Sequence changes in a minibinder against a Staphylococcus SRPBCC family protein

The target is an SRPBCC family protein from Staphylococcus chromogenes.

Target sequence: MLMEVQYSKTKTHAIQALTKTYETDIQTLFHYLSTNKGIQQWFPELSFDEDKLYFQLENQTPIAMHIWEYTKPTQIKFEWATGTVEMTLTALSPNETSLHLHESLPQTIEHLGMDFAGWQYKIDALKMLIEKGHMPNQSEFDFKARATQILDILKLK

Starting binder sequence: GIEEKIEKARILREKAKKYPYKYLFEGIALLQYLLEIIPDSMKEERKEVRDMLEEALKKLPAYMQHAEGYKEADEERERAEQ

Predicted starting complex, target first:
Amino acid sequence: MLMEVQYSKTKTHAIQALTKTYETDIQTLFHYLSTNKGIQQWFPELSFDEDKLYFQLENQTPIAMHIWEYTKPTQIKFEWATGTVEMTLTALSPNETSLHLHESLPQTIEHLGMDFAGWQYKIDALKMLIEKGHMPNQSEFDFKARATQILDILKLK
Amino acid sequence: GIEEKIEKARILREKAKKYPYKYLFEGIALLQYLLEIIPDSMKEERKEVRDMLEEALKKLPAYMQHAEGYKEADEERERAEQ
């Protein structure tokens, strides 16, 4: 289960870079990141339509996010609020793929630590889904404690 | 018209300050639509819409990861005001 996380800041943004290895081929992992059938298994509020990513809560109006970069099977980058999320894949072997997730958000984002923690949870959950066939129980993840730790590391409120 | 939709977006922005789970996404969707339809020549209107959208998007990540807690907070505030 080893996720490596690096944190940094610019004057205006907070950044996390996550790296995690998955026991699957690069095409399969990219399918989970870039298709409706794939992404909805681990991030059910998201969907793709044409050149956009949509977020929709049940009974709410969907909102659109631009897909800024897309190169199958190695890269997808999209708008996330006023920041970005970029996922890049590297094949380590035919059945082992590395995912690098780079998230950059303005430091003014409310509850930034909760969002960073959410992506860490999602990336861990995706590994369990791919390798074990099921999602973990989200209620067992302490998002607030993780968010506090992240904000302490970044020296943010 | 365009101005009527901008006024609706202003109203949704104010409502979302108190009931963000209920109104934030509708407001963002309207603002995104407005940026698609407002001509480039209407620079002041586009700037206002863009500024409102950027403000709303700063609040969005919390709701995308942990919406249930914010839904409960809206419902509690609504009960207290009724």

All structures and binding outcomes here come from computation rather than from measurement.

In the starting binder, L60 on helix 3 touches target I63, and P61 rests against target A81, I109 and D115. What happens when L60M and P61R are combined?

Result: The mutant is predicted to bind far worse, so the start remains the running best. No reliable binding arrangement emerges. A long, charged arginine may not fit the compact proline's site, but the two substitutions cannot be judged separately.

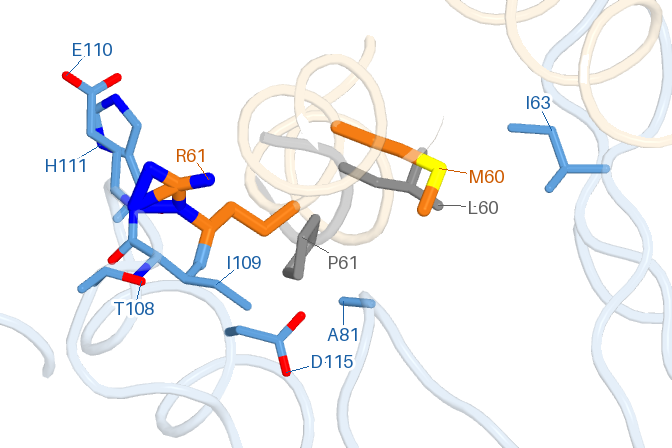
L60M and P61R with target residues including I63, A81, I109 and D115; old side chains are gray, new ones orange and target residues blue. Only one of the repeated predictions is pictured each time, with dashes for its possible hydrogen bonds; only those that persist from model to model count as bonds in the text.

Binder K22, on helix 2, only grazes target Q60. What does reversing its charge with K22E do?

Result: Predicted affinity is about the same, and the substitution is not kept. E22 is just as marginal a contact, which probably explains the tolerance, although binder H66 loses its hydrogen bond to the backbone of target M114.

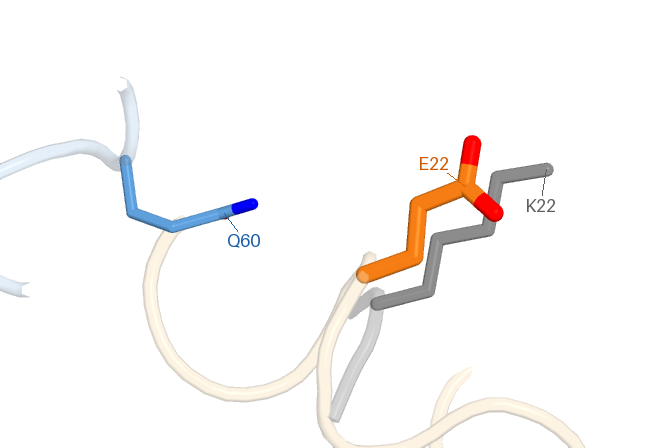
K22E with target Q60.

Binder A67, at the start of helix 4, lies against target L57. How does A67P fare?

Result: It is predicted to bind better and becomes the running best. P67 keeps the same contact. Proline often suits the first turn of a helix, so it may steady the backbone while offering the leucine a nonpolar ring.

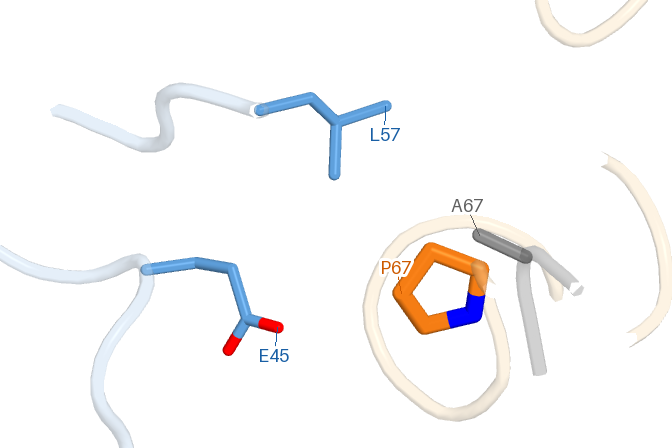
A67P with target E45 and L57.

Binder I2, on helix 1, makes no lasting contact with the target. What is the effect of I2S?

Result: The predicted effect is negative, and I2 stays. Serine makes no lasting contact either, so the interface does not explain the decline.

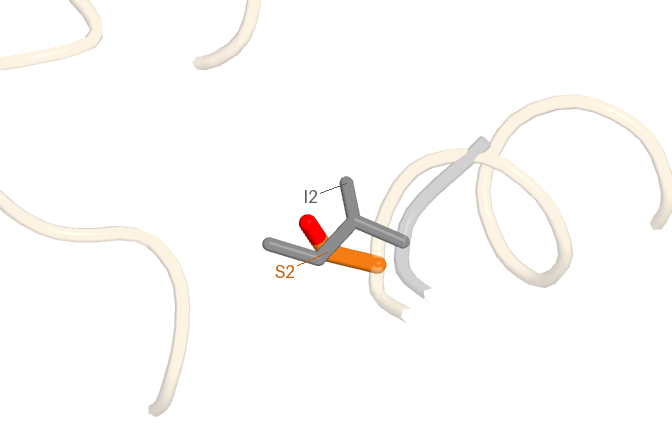
I2S, with no target residue near enough to show.

Binder Y21, on helix 2, leans on target L57 and hydrogen-bonds through its backbone to target Q60. How does Y21M compare with the running best?

Result: Predicted affinity falls sharply, and Y21 is retained. Methionine preserves both contacts, though binder L60 loses a contact with target A81. A broad, rigid ring may cover the target leucine better than a flexible chain does.

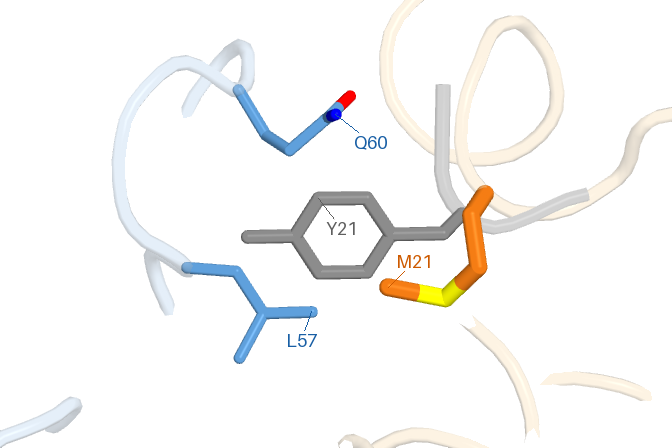
Y21M with target L57 and Q60.

Binder Q32, on helix 2, hydrogen-bonds to the backbone of target A64, while binder A62, on helix 3, touches target H111. What follows from Q32S with A62R?

Result: The pair is computed to be highly unfavorable and is dropped. S32 has no stable target contact, and R62 still meets H111. Binder Y21 and F25 gain contact with target Q60, and binder E36 forms a salt bridge with target K52, but binder L60 leaves target A81 and binder Q65 loses its hydrogen bond to target D115. Serine is probably too short to replace the glutamine, though the arginine may share the blame.

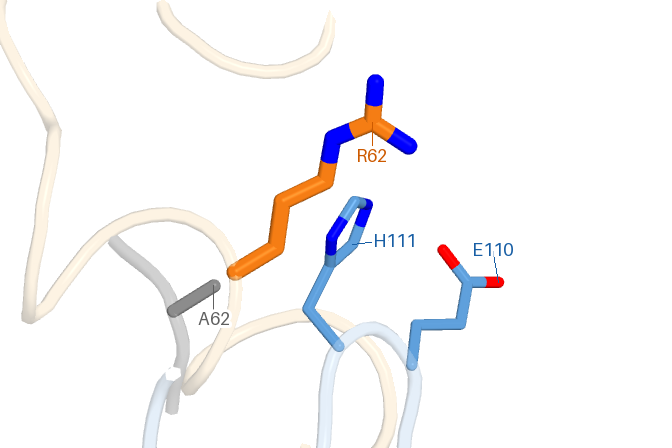
A62R with target E110 and H111.

Binder A29, on helix 2, sits against target T61. What does A29Y do?

Result: It is predicted to destabilize the complex greatly, so alanine stays. Tyrosine touches the same threonine and gains no other partner, suggesting that there is little room for its bulk.

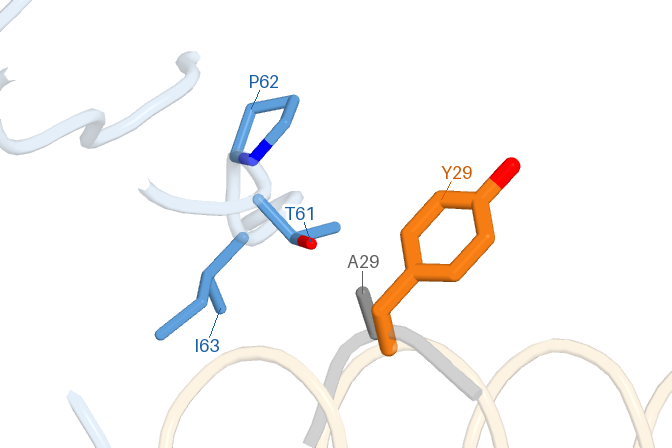
A29Y with target T61, P62 and I63.

Binder K58, on helix 3, shares a backbone-to-backbone hydrogen bond with target E110. What happens when K58F is paired with A29V, at the binder position facing target T61?

Result: This mutant is predicted to bind much worse and is set aside. F58 keeps the hydrogen bond and adds target T82, T108 and I109, while V29 touches target T61 and I63. Binder L60 loses target A81. Crowding at position 29 would agree with A29Y, but valine is not tested alone.

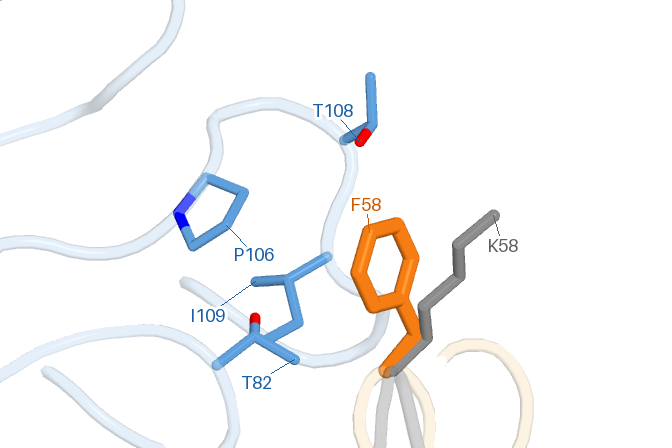
K58F with target T82, P106, T108 and I109.

Binder Q65, on helix 3, hydrogen-bonds to target D115 and K122 and lies against D115 and G118. How does Q65R fare?

Result: Predicted affinity falls steeply, and Q65 remains. Arginine gives up those partners for target M114 and F143, and binder L60 again loses target A81. Its length and its positive charge near target K122 may keep it out of the glutamine's site.

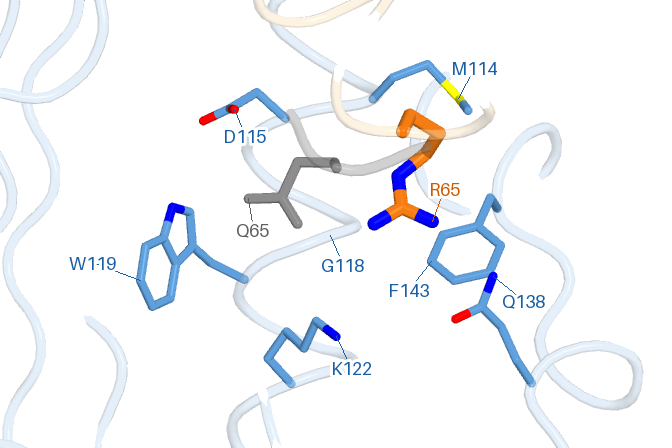
Q65R with target residues including M114, D115, K122 and F143.

Binder I28, on helix 2, presses on target I63. What comes of shortening it by one carbon with I28V?

Result: Predicted affinity rises, and the running best now carries A67P and I28V. Valine still reaches I63. Binder E26 gains contact with target Q60 and hydrogen bonds to target T61, including its backbone, while binder L60 loses packing with target A81 and binder H66 with target M114 and F143. The smaller side chain may let helix 2 settle against the loop bearing T61.

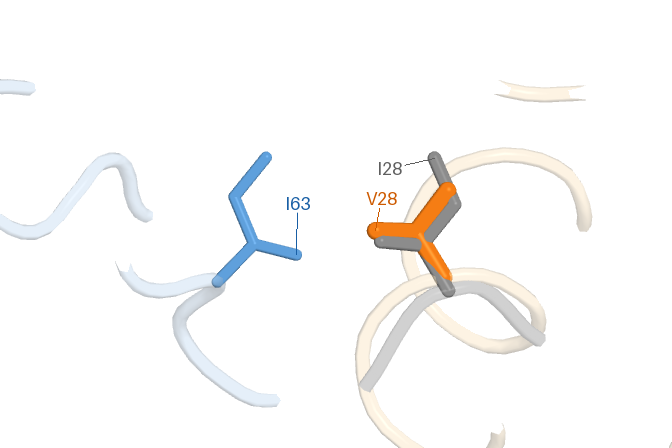
I28V with target I63.

Binder M64, on helix 3, nestles among target F55, M65 and W80, whereas binder K22 just brushes target Q60. What is the effect of K22Y with M64Y?

Result: The predicted effect is strongly negative, and neither is kept. Y22 has no persistent contact, and Y64 retains F55 and W80 but loses M65. Binder E26 also loses its hydrogen bonds to target T61. Since position 22 tolerates glutamate, the likelier cause is a rigid, polar-tipped ring in the methionine's hydrophobic site, although this is not isolated.

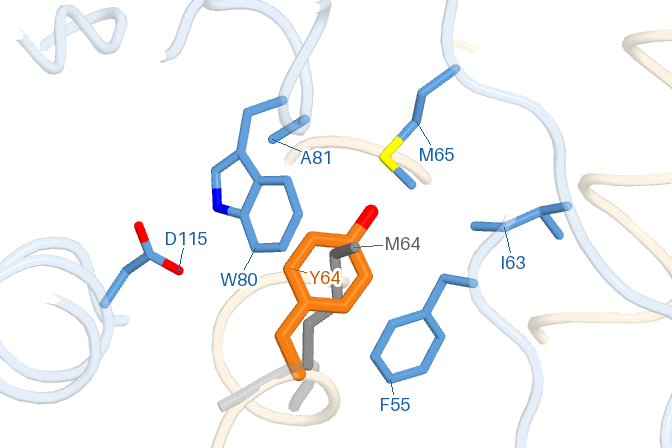
M64Y with target residues including F55, M65 and W80.

Binder F25, on helix 2, covers target F55, L57 and I63, and the binder's own L57, on helix 3, touches target T82. How do F25W and L57Y perform together?

Result: They are computed to be unfavorable, leaving the running best unchanged. W25 adds target Q60, Y57 adds target A81, and binder K59 forms a salt bridge with target E110. However, binder E26 loses its hydrogen bonds to target T61, perhaps because the larger residues shift how the helices sit.

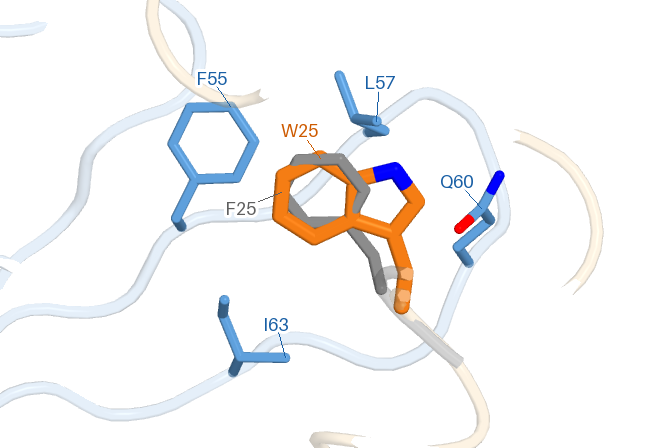
F25W with target F55, L57, Q60 and I63.

Binder E26, on helix 2, touches target Q60 and T61 and hydrogen-bonds to the threonine's side chain and backbone. What does E26N do?

Result: The mutant is predicted to bind far worse, so E26 stays. Asparagine keeps the hydrogen bonds but loses the packing. Farther away, hydrogen bonds disappear between binder Q65 and target K122 and between binder H66 and target Q138. Holding T61 with a shorter side chain may pull the binder out of position, and the lost charge could also matter.

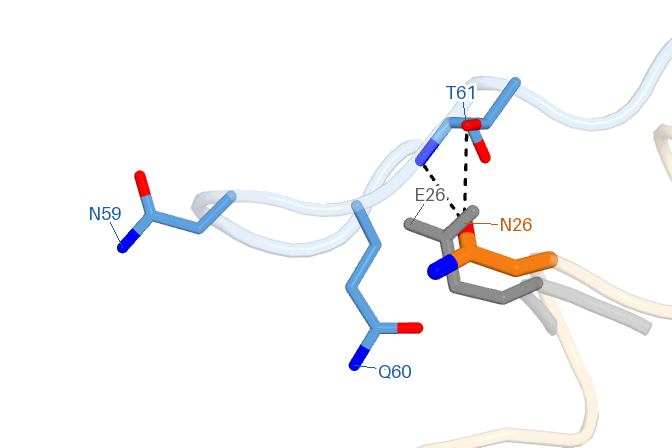
E26N with target N59, Q60 and T61.

On helix 3, binder P61 touches target A81, I109 and D115, and binder Q65 touches target G118 and hydrogen-bonds to target D115 and K122. What happens with P61F and Q65L?

Result: Together they are predicted to destabilize the complex severely and are discarded. F61 meets target M65, W80 and A81, giving up I109 and D115. L65 packs widely, including against target F43, W80 and W119, but makes no hydrogen bonds. Covering charged target residues without a polar partner may be costly, as may replacing the proline.

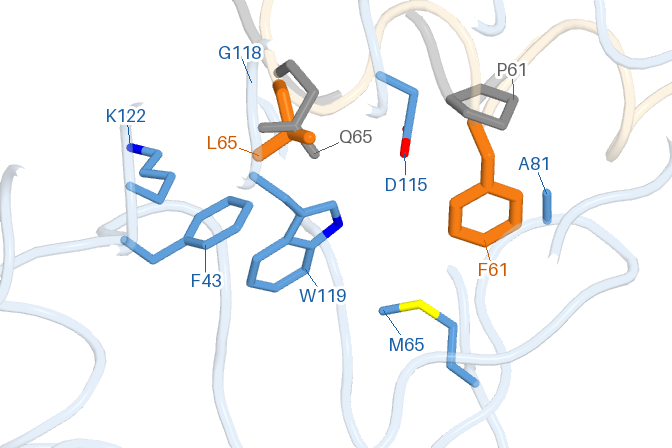
P61F and Q65L with target residues including M65, A81, D115, W119 and K122.

Binder V28 rests on target I63. How does V28M compare?

Result: Predicted affinity falls a long way, and valine is retained. Methionine still touches I63, but binder E26 loses its contact with target Q60 and its hydrogen bonds to target T61. Valine, isoleucine and methionine together suggest that extra length here holds helix 2 away from the target.

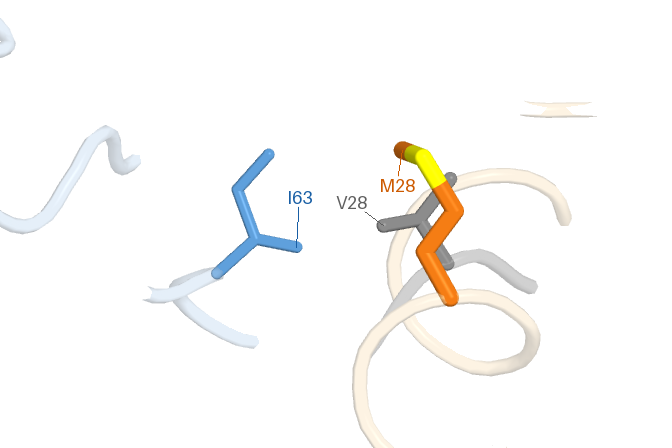
V28M with target I63.

Binder F25 contacts target F55, L57 and I63, while binder Y63, on helix 3, has no consistent target partner. What follows from F25P with Y63L?

Result: The pair is predicted to stabilize the complex, and both join the running best. P25 touches target Q60 and I63, and binder L63 takes over the contact with target F55. Binder Q65 gains target F43 and W119, and binder H66 bonds to the backbone of target M114, though a few contacts go, including binder E26's packing with target T61. A smaller residue at 25 may make room for the leucine, but neither substitution can be credited alone.

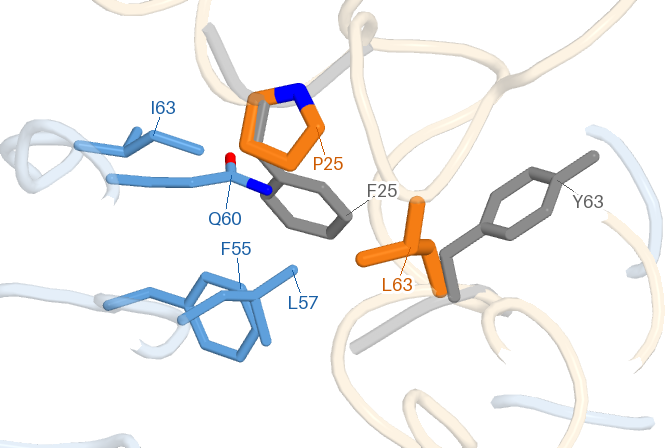
F25P and Y63L with target F55, L57, Q60 and I63.

Binder Q65 now lies against target F43, D115, G118 and W119 and hydrogen-bonds to target K122. What is the effect of Q65E?

Result: Predicted binding is essentially unchanged, and glutamine stays. E65 forms a salt bridge with K122, hydrogen-bonds to W119 and adds target W80. Its negative charge also sits close to D115, which may cancel those gains.

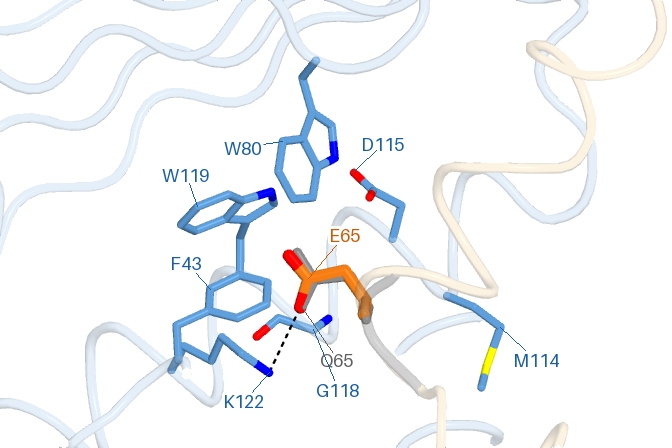
Q65E with target residues including W80, D115, W119 and K122.

The best design overall carries F25P, I28V, Y63L and A67P, and is predicted to bind far better than the start.

Final binder sequence: GIEEKIEKARILREKAKKYPYKYLPEGVALLQYLLEIIPDSMKEERKEVRDMLEEALKKLPALMQHPEGYKEADEERERAEQ

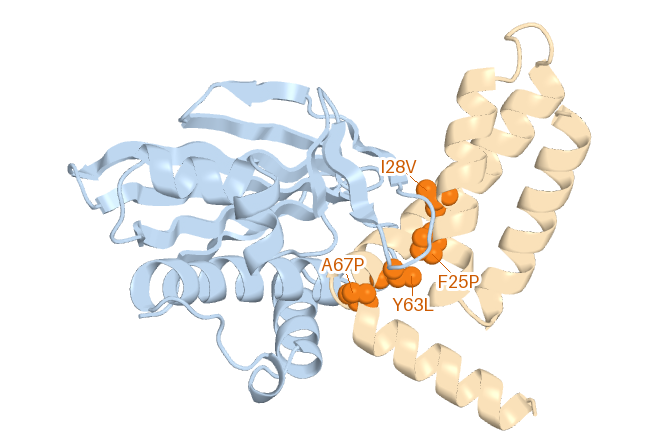
The whole final complex, with the target pale blue, the binder pale orange and side chains that differ from the start as orange spheres.

Against this target, the predictions favor a close fit along binder helices 2 and 3. On helix 2, they favor tyrosine at 21 against target L57 and compact residues at 25, 28 and 29 against target Q60, T61 and I63. Glutamate is preferred to asparagine at 26, and glutamine at 32 reaches the backbone of target A64.

On helix 3, the favored pattern is proline at 61 against target A81, I109 and D115, leucine at 63 (alongside binder P25) against target F55, and methionine at 64 among target F55, M65 and W80, though these preferences rest on paired substitutions. Position 65 suits glutamine or glutamate, either of which can bond to target K122, and proline is favored at 67, where helix 4 begins. The predictions argue against bulk at 28 and 29, arginine at 65 and, less certainly, large replacements at 61 and 64. Larger side chains often touch more of the target here while predicted affinity still falls.